The starting design is a 65-residue minibinder that lays two helices against a PIN domain-containing protein from Sphingobacteriaceae. Every structure and every effect described here is a computer prediction, not a measurement.

Target: MSGNVIFDTNIVIYLSKKLLAPEKVFTENIMYSISIISKMELLGYAFNSNLEENYISDLIDSLNVVPLNDAVVNMTISIRKNNRIKLPDAIIYATAQVMNGKLLTNNISDFEKLNGSVELFNPLNS

Starting binder: MSRELTEEELERAKRELARLLAEGKRLRREISRNPGSGEAIRANARLIRVLRAALRYYRAVADAE

Computed backbone of the complex, before any changes:
Amino acid sequence: MSGNVIFDTNIVIYLSKKLLAPEKVFTENIMYSISIISKMELLGYAFNSNLEENYISDLIDSLNVVPLNDAVVNMTISIRKNNRIKLPDAIIYATAQVMNGKLLTNNISDFEKLNGSVELFNPLNS
Amino acid sequence: MSRELTEEELERAKRELARLLAEGKRLRREISRNPGSGEAIRANARLIRVLRAALRYYRAVADAE
Repeated sequence: MSGNVIFDTNIVIYLSKKLLAPEKVFTENIMYSISIISKMELLGYAFNSNLEENYISDLIDSLNVVPLNDAVVNMTISIRKNNRIKLPDAIIYATAQVMNGKLLTNNISDFEKLNGSVELFNPLNS
Repeated sequence: MSRELTEEELERAKRELARLLAEGKRLRREISRNPGSGEAIRANARLIRVLRAALRYYRAVADAE
């Protein structure tokens, strides 16, 4: 068993919008994580529905929330020095890199231009 | 979101939850033979929590409509 998957912030939103079914995204023997940046974006967002907001909170509680530790910070700095990328995206990609994980995102194009080894997957393409 | 779609989502989540519960029992029966089973058991438990959260949400949405 092993494997790491990091969600882009929007993947969690797609779960709450029912654009992704959790049984099609979550598989066995995988650790599912988000960056602390994604937690801040999700819980700082003004949702129109308390039901949706509560579900997002429950989802976050079930995920591994990765802090901005030294490894992530140093990797983010390296990525930003070598690429034109927004800081939140660089942090998310760096998190996946540090964990040797796959990054789930609906915005493959923004991450493809990075010169790195992180596998990208768009779960909305089925 | 229609009530029929919510009921389908509930049924899918229930089926997957049942499968994950059975898999958890299998993993625990095999723990002495498989040194890595602890990690798999924890991953399985997280998935069970995700599906339970989804069921709570889907039921709440259905009840609100």

The binder's first helix runs along the target's K18, E23 and E28, with E9, R12 and R19 forming the respective salt bridges. The second helix crosses a greasier surface, where L47 and V50 meet the target's F26, and A53 and A54 meet its Y55. Farther along, binder R56 pairs with target D58, and Y57 nestles among the target's S16, L51, E52 and Y55.

All mutations are in the binder. Each variant is built on the best design so far, the incumbent, and compared with it.

## E9W/L51F

What does E9W/L51F do to predicted affinity? It raises it, and this variant becomes the incumbent.

On the first helix, W9 trades a salt bridge for a broad contact with the target's K18, L20, A21 and P22. On the second, L51 only grazed target E23, whereas F51 rests against both P22 and E23. Flat rings suit proline and the aliphatic stems of charged residues, so either mutation could be responsible.

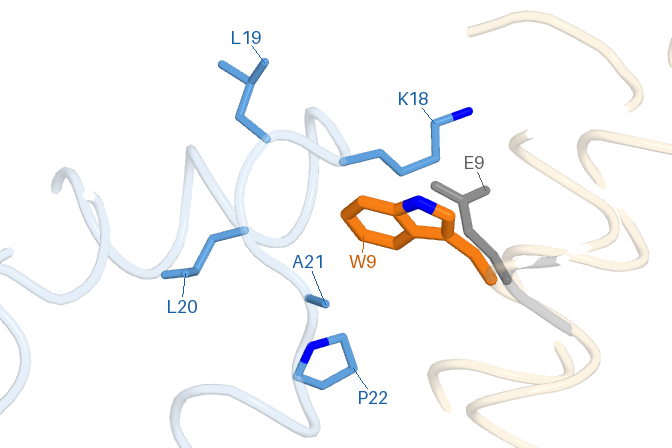
E9W beside target residues K18 to P22, with the old side chain gray, the new one orange and the target's residues blue. Only one of the repeated predictions is pictured each time, with dashes for its possible hydrogen bonds; the description keeps to bonds found in a majority of the models.

## W9E/L21I

How does W9E/L21I compare with the incumbent? It matches it closely in predicted affinity and is not adopted.

E9 regains its salt bridge to target K18 and gives up the wider packing, while binder position 21 has no steady target contact with either side chain. Tryptophan seems dispensable, which suggests that F51 supplies much of the earlier gain.

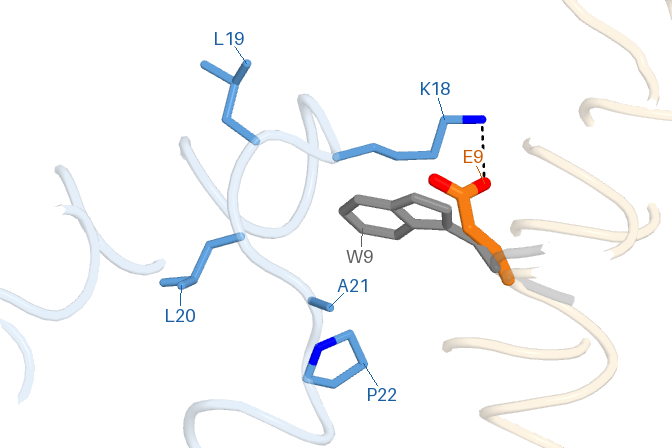
W9E next to the target's K18, L20, A21 and P22.

## V50I/A54E

Is predicted binding preserved with V50I/A54E? No, it is greatly reduced.

I50 keeps target F26 and adds L59 and S62. E54 stays on target Y55, hydrogen bonds to it, and reaches P22 and the charge of K18. But binder Y57 loses target S16, and R12 loses its packing on target E23. The larger side chains may shift the binder out of its seat.

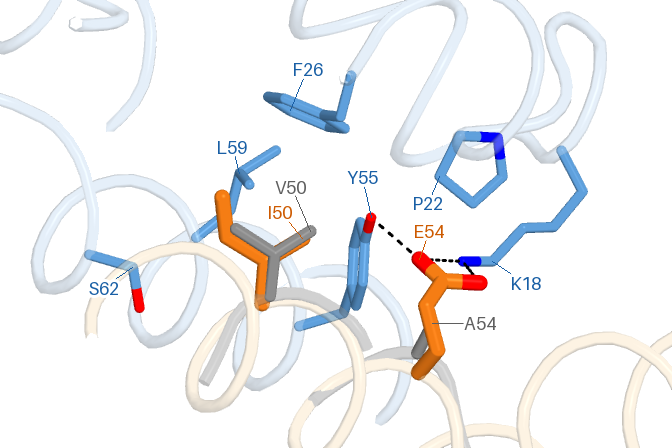
V50I/A54E among the target's K18, P22, F26, Y55, L59 and S62.

## E16Q/Y57T

True or false: is E16Q/Y57T predicted to bind less well than the incumbent? True, far less well.

The variant finds no reliable placement. In the incumbent, E16 leans on target E23, while Y57 hydrogen bonds to the backbone of target S16 and packs against K18, L51, E52 and Y55. A short, branched threonine is unlikely to span that site, though the glutamine may share the blame.

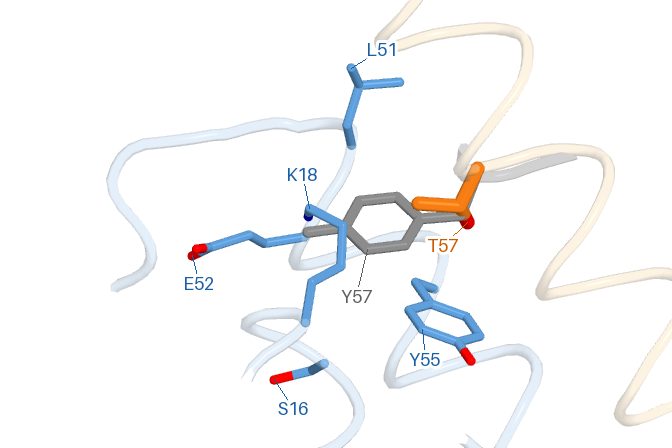
Y57T with the target's S16, K18, L51, E52 and Y55.

## T6D/Y58E

Is T6D/Y58E an upgrade? No, it is predicted to be a steep downgrade.

Binder T6 brushes target K18 and Y58 lies against it. Acids might seem natural partners for a lysine, yet the modelled complex becomes uncertain. Perhaps position 58 needs to cover the lysine's hydrocarbon stem.

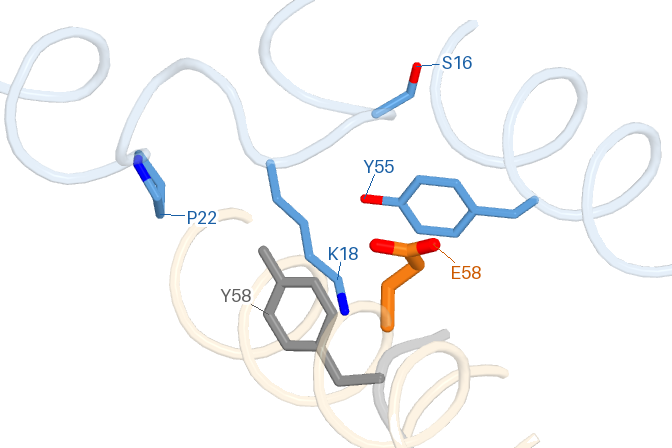
Y58E near the target's S16, K18, P22 and Y55.

## M1Y/Y57M

What effect does M1Y/Y57M have on predicted affinity? It lowers it sharply.

At the binder's tip, Y1 touches target K18 as methionine did, and T6 gains a hydrogen bond to that lysine. M57 retains target K18 and Y55 but lets go of S16, L51 and E52. That loss is the likelier cause, although hydrophobic character is retained.

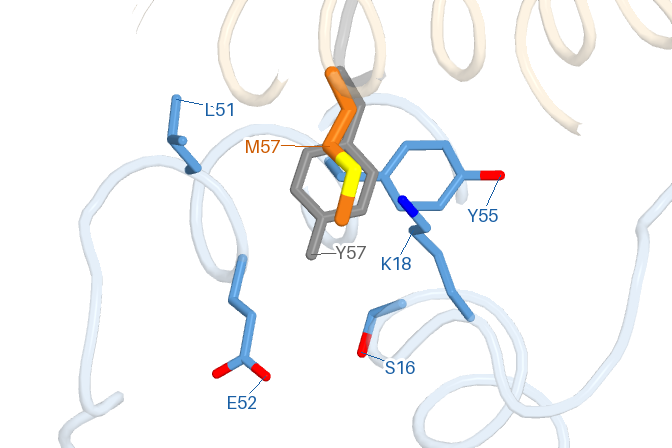
Y57M amid the target's S16, K18, L51, E52 and Y55.

## R19H/A53F

Where does R19H/A53F stand against the incumbent? Its predicted affinity falls far short.

No convincing docked arrangement emerges. Histidine, shorter and mostly neutral, is a poor substitute for R19 in the salt bridge to target E28. Phenylalanine may also be too bulky where A53 sits close to the target's Y55 and D58.

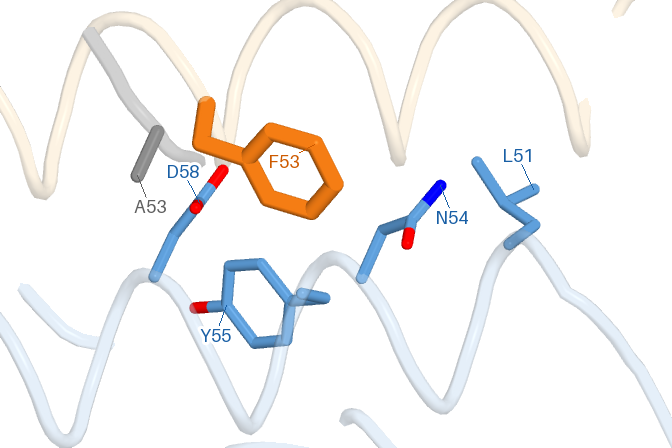
A53F facing the target's L51, N54, Y55 and D58.

## E16D/R56F

Does predicted binding survive E16D/R56F? No, it drops heavily.

Aspartate shortens the side chain that leans on target E23 and is less suited to a helix. Phenylalanine cannot replace R56's salt bridge to target D58. With the binder's position now unresolved, the two effects cannot be separated.

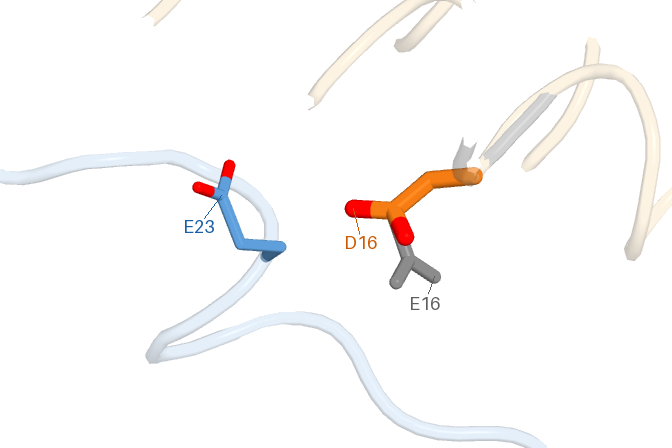
E16D near target E23, with the variant laid onto the earlier design's pose.

## E23K/A54F

True or false: does E23K/A54F weaken predicted binding? True, and by a wide margin.

Binder E23 sat near the like charge of target E28; K23 forms a salt bridge there and a hydrogen bond to N29. F54 extends from target Y55 to L15, P22 and F26. These attractive contacts do not explain the result, but this is another enlargement of A54, so that position may need to stay small.

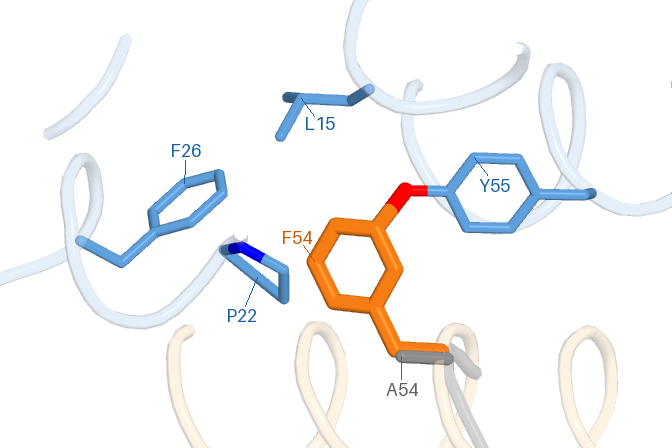
A54F among the target's L15, P22, F26 and Y55.

## Y57D/Y58D

Does Y57D/Y58D count as an upgrade? No, the prediction is a severe downgrade.

The binder has no dependable pose once both second-helix rings are gone. Aspartates offer little surface to cover target K18 and Y55, and D57 could be repelled by target E52.

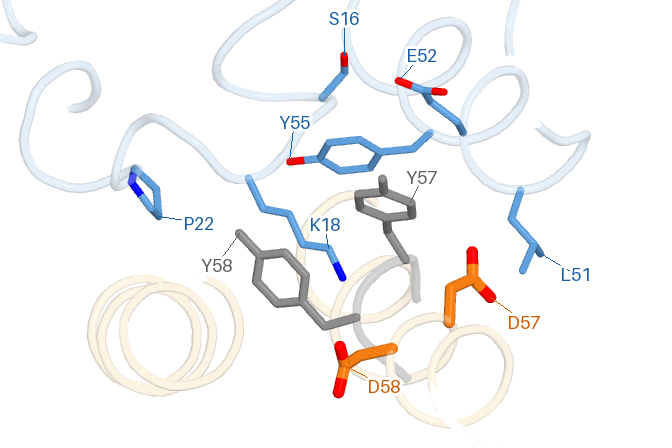
Y57D/Y58D beside the target's S16, K18, P22, L51, E52 and Y55.

## R56L/A60E

How does R56L/A60E affect predicted affinity? It decreases it greatly.

L56 forfeits the salt bridge to target D58 and finds no lasting partner. E60 still touches target L51, but places a charge against a greasy side chain that alanine plausibly suits better. Binder W9 also slips off target P22 and picks up L19.

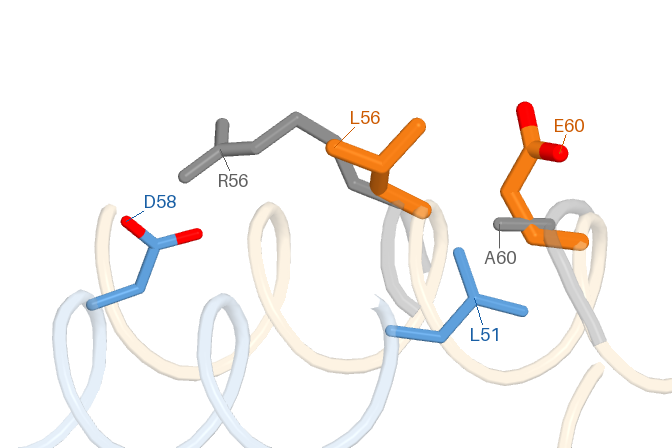
R56L/A60E opposite the target's D58 and L51.

## F51Y/A60V

How does F51Y/A60V measure up to the incumbent? It is predicted to bind far more weakly.

These modest changes leave the docking in doubt. Tyrosine adds a hydroxyl to the ring lying on target P22 and E23, and valine adds a branch against target L51. One or both sites may have little spare room.

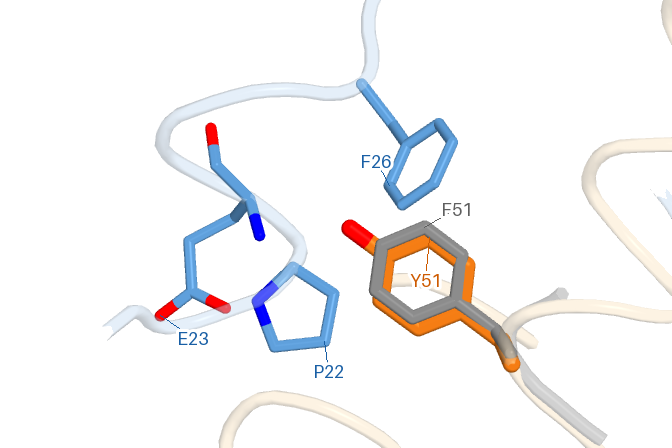
F51Y by the target's P22, E23 and F26.

## A40G/R46Q

Is predicted binding preserved with A40G/R46Q? It is preserved and improved, making this the new incumbent, with W9 and F51 carried along.

Both positions lie early in the second helix, where A40 only skimmed target N29 and R46 hardly reached S62. Now the backbone of G40 hydrogen bonds to N29. Q46 packs against the target's M31 and Y32 and hydrogen bonds to the backbone of Y32 and S62. Glycine may permit a closer approach, while glutamine's amide, both donor and acceptor, suits exposed backbone. Neither mutation is tested alone.

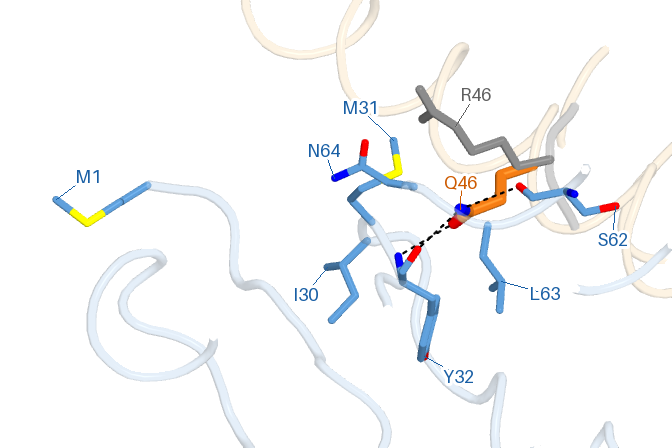
R46Q near the target's M31, Y32, S62 and neighboring residues.

## Y58F/V61I

True or false: is Y58F/V61I expected to bind less well than the incumbent? False, it does about as well, and the incumbent stays.

F58 keeps target K18 and adds P22, so the tyrosine's hydroxyl appears unnecessary. I61 settles against K18, which valine only grazed, while binder Y57 loses that contact and F51 gains target F26. The packing seems redistributed without net benefit.

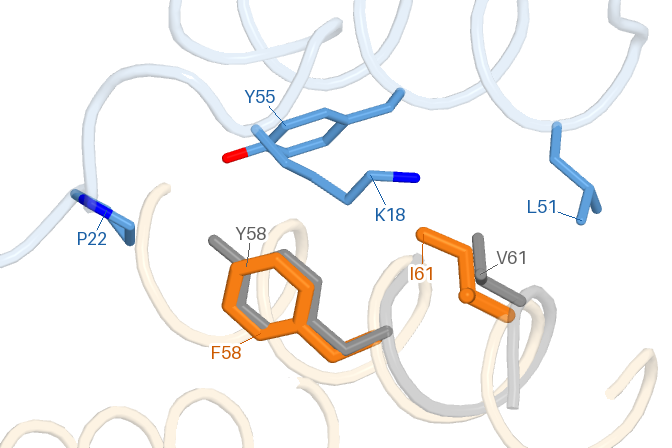
Y58F/V61I around the target's K18, P22, L51 and Y55.

## E16P/A53K

Is E16P/A53K a step up? No, it is a predicted step down.

P16 nearly loses target E23, and proline tends to disrupt a helix. K53 leaves target Y55 to hydrogen bond with S62 and the backbone of D58. Meanwhile, the binder loses R56's salt bridge, W9's contact with target P22 and R12's packing on E23. The new bonds apparently do not compensate.

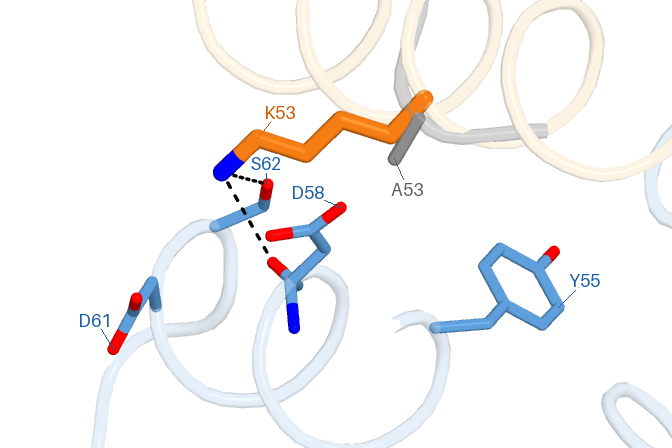
A53K alongside the target's Y55, D58, D61 and S62.

## N44S/A60S

What happens to predicted affinity with N44S/A60S? It falls steeply.

Binder N44 hydrogen bonds through its backbone to target N29, but S44 holds no steady contact. S60 remains against target L51, a nonpolar neighbor for its hydroxyl. W9 also loses target K18 and L20 while gaining a hydrogen bond to E23, hinting that these small changes reposition the binder.

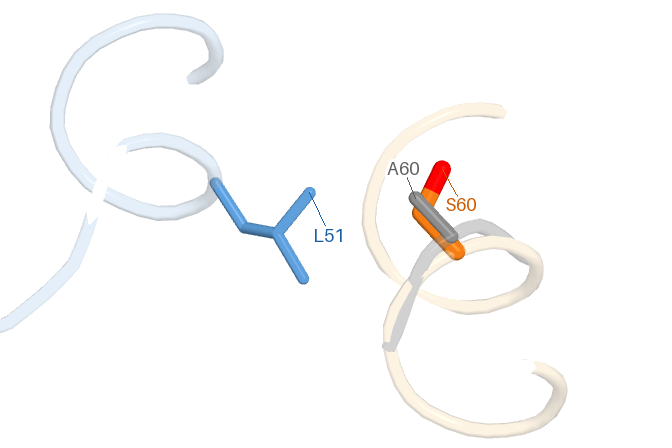
A60S next to target L51.

## Y57N/Y58L

How does Y57N/Y58L fare against the incumbent? Their predicted affinities are close, and the incumbent remains.

N57 gives up target S16, L51 and E52, but keeps Y55 and hydrogen bonds to K18. L58 covers that lysine as tyrosine did. Elsewhere, the binder's A53 and A54 leave target Y55, while L47 gains T27 and R49 gains S62. Y57 is therefore replaceable in this setting, perhaps because of the new hydrogen bond or the support from G40 and Q46, which earlier replacements lacked.

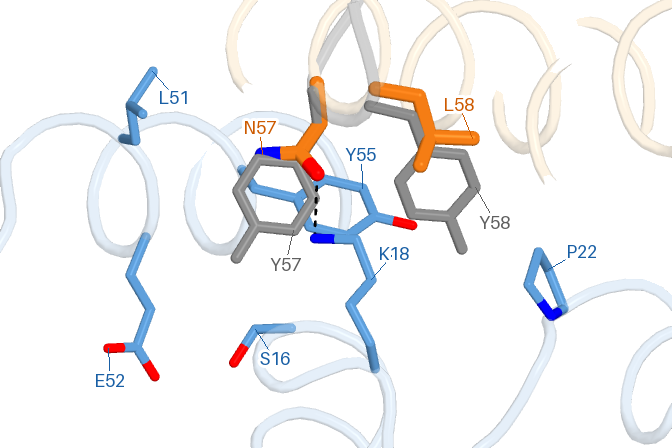
Y57N/Y58L with the target's S16, K18, P22, L51, E52 and Y55.

## F51W/Y58E

Does F51W/Y58E maintain predicted binding? No, it is much reduced.

The model cannot place this variant with confidence. Tryptophan may be too large where F51 meets target P22 and E23, and glutamate again replaces the hydrophobic cover on target K18. Both positions have featured in earlier large losses, so neither can be singled out.

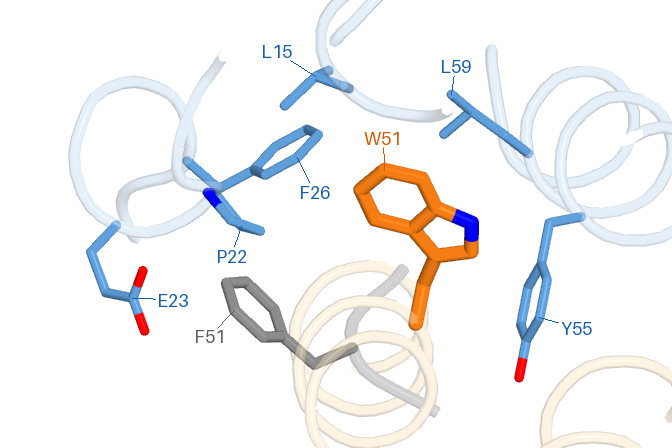
F51W among the target's L15, P22, E23, F26, Y55 and L59.

## L47A/Y58F

True or false: does L47A/Y58F cost predicted affinity? False, it is essentially unchanged, and the incumbent stands.

A47 gives up leucine's packing on target F26 and Y32, while F58 again touches K18 and P22. Since F58 also appears in an earlier neutral variant, L47 probably contributes less than its contacts suggest.

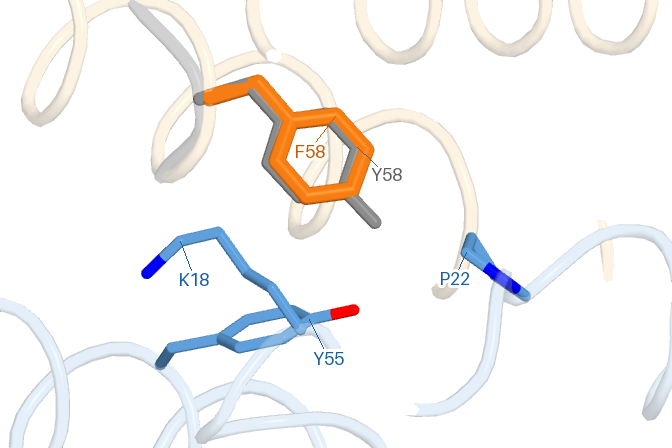
Y58F beside the target's K18, P22 and Y55.

## What this target wants

The best design overall is E9W/A40G/R46Q/L51F. It has a confidently modelled interface and is predicted to bind far better than the start.

Final binder: MSRELTEEWLERAKRELARLLAEGKRLRREISRNPGSGEGIRANAQLIRVFRAALRYYRAVADAE

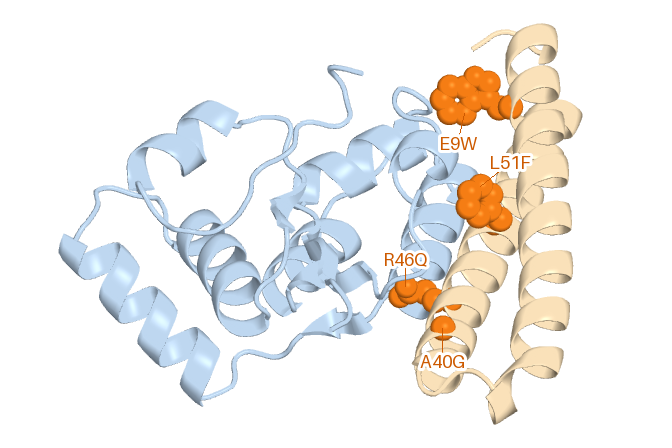
The final complex, with the target pale blue, the binder pale orange and the side chains that differ from the start as orange spheres.

The predictions favor an interface carried mainly by the binder's second helix, though paired mutations make each assignment an inference. At its start, they favor G40 and N44 placing backbone against target N29, with Q46 bonding to the backbone of target Y32 and S62. In the middle, they favor phenylalanine at 51 over target P22 and E23, supported by V50 on F26. Toward the end, they favor alanines at 53 and 54 against target Y55 and at 60 against target L51, with R56 paired to target D58.

Position 58 does best with a hydrophobic side chain over target K18, whether tyrosine, phenylalanine or leucine. Tyrosine at 57 makes broad contact, but asparagine serves alongside L58 in the later design. Position 47 tolerates alanine. On the first helix, position 9 accepts tryptophan or glutamate, while every variant replacing E16 fares worse.

The predictions argue against acids at 58, enlarging F51, replacing the close-fitting alanines and removing R56's charge. Extra contacts alone are a poor guide, as several variants gain them while losing predicted affinity.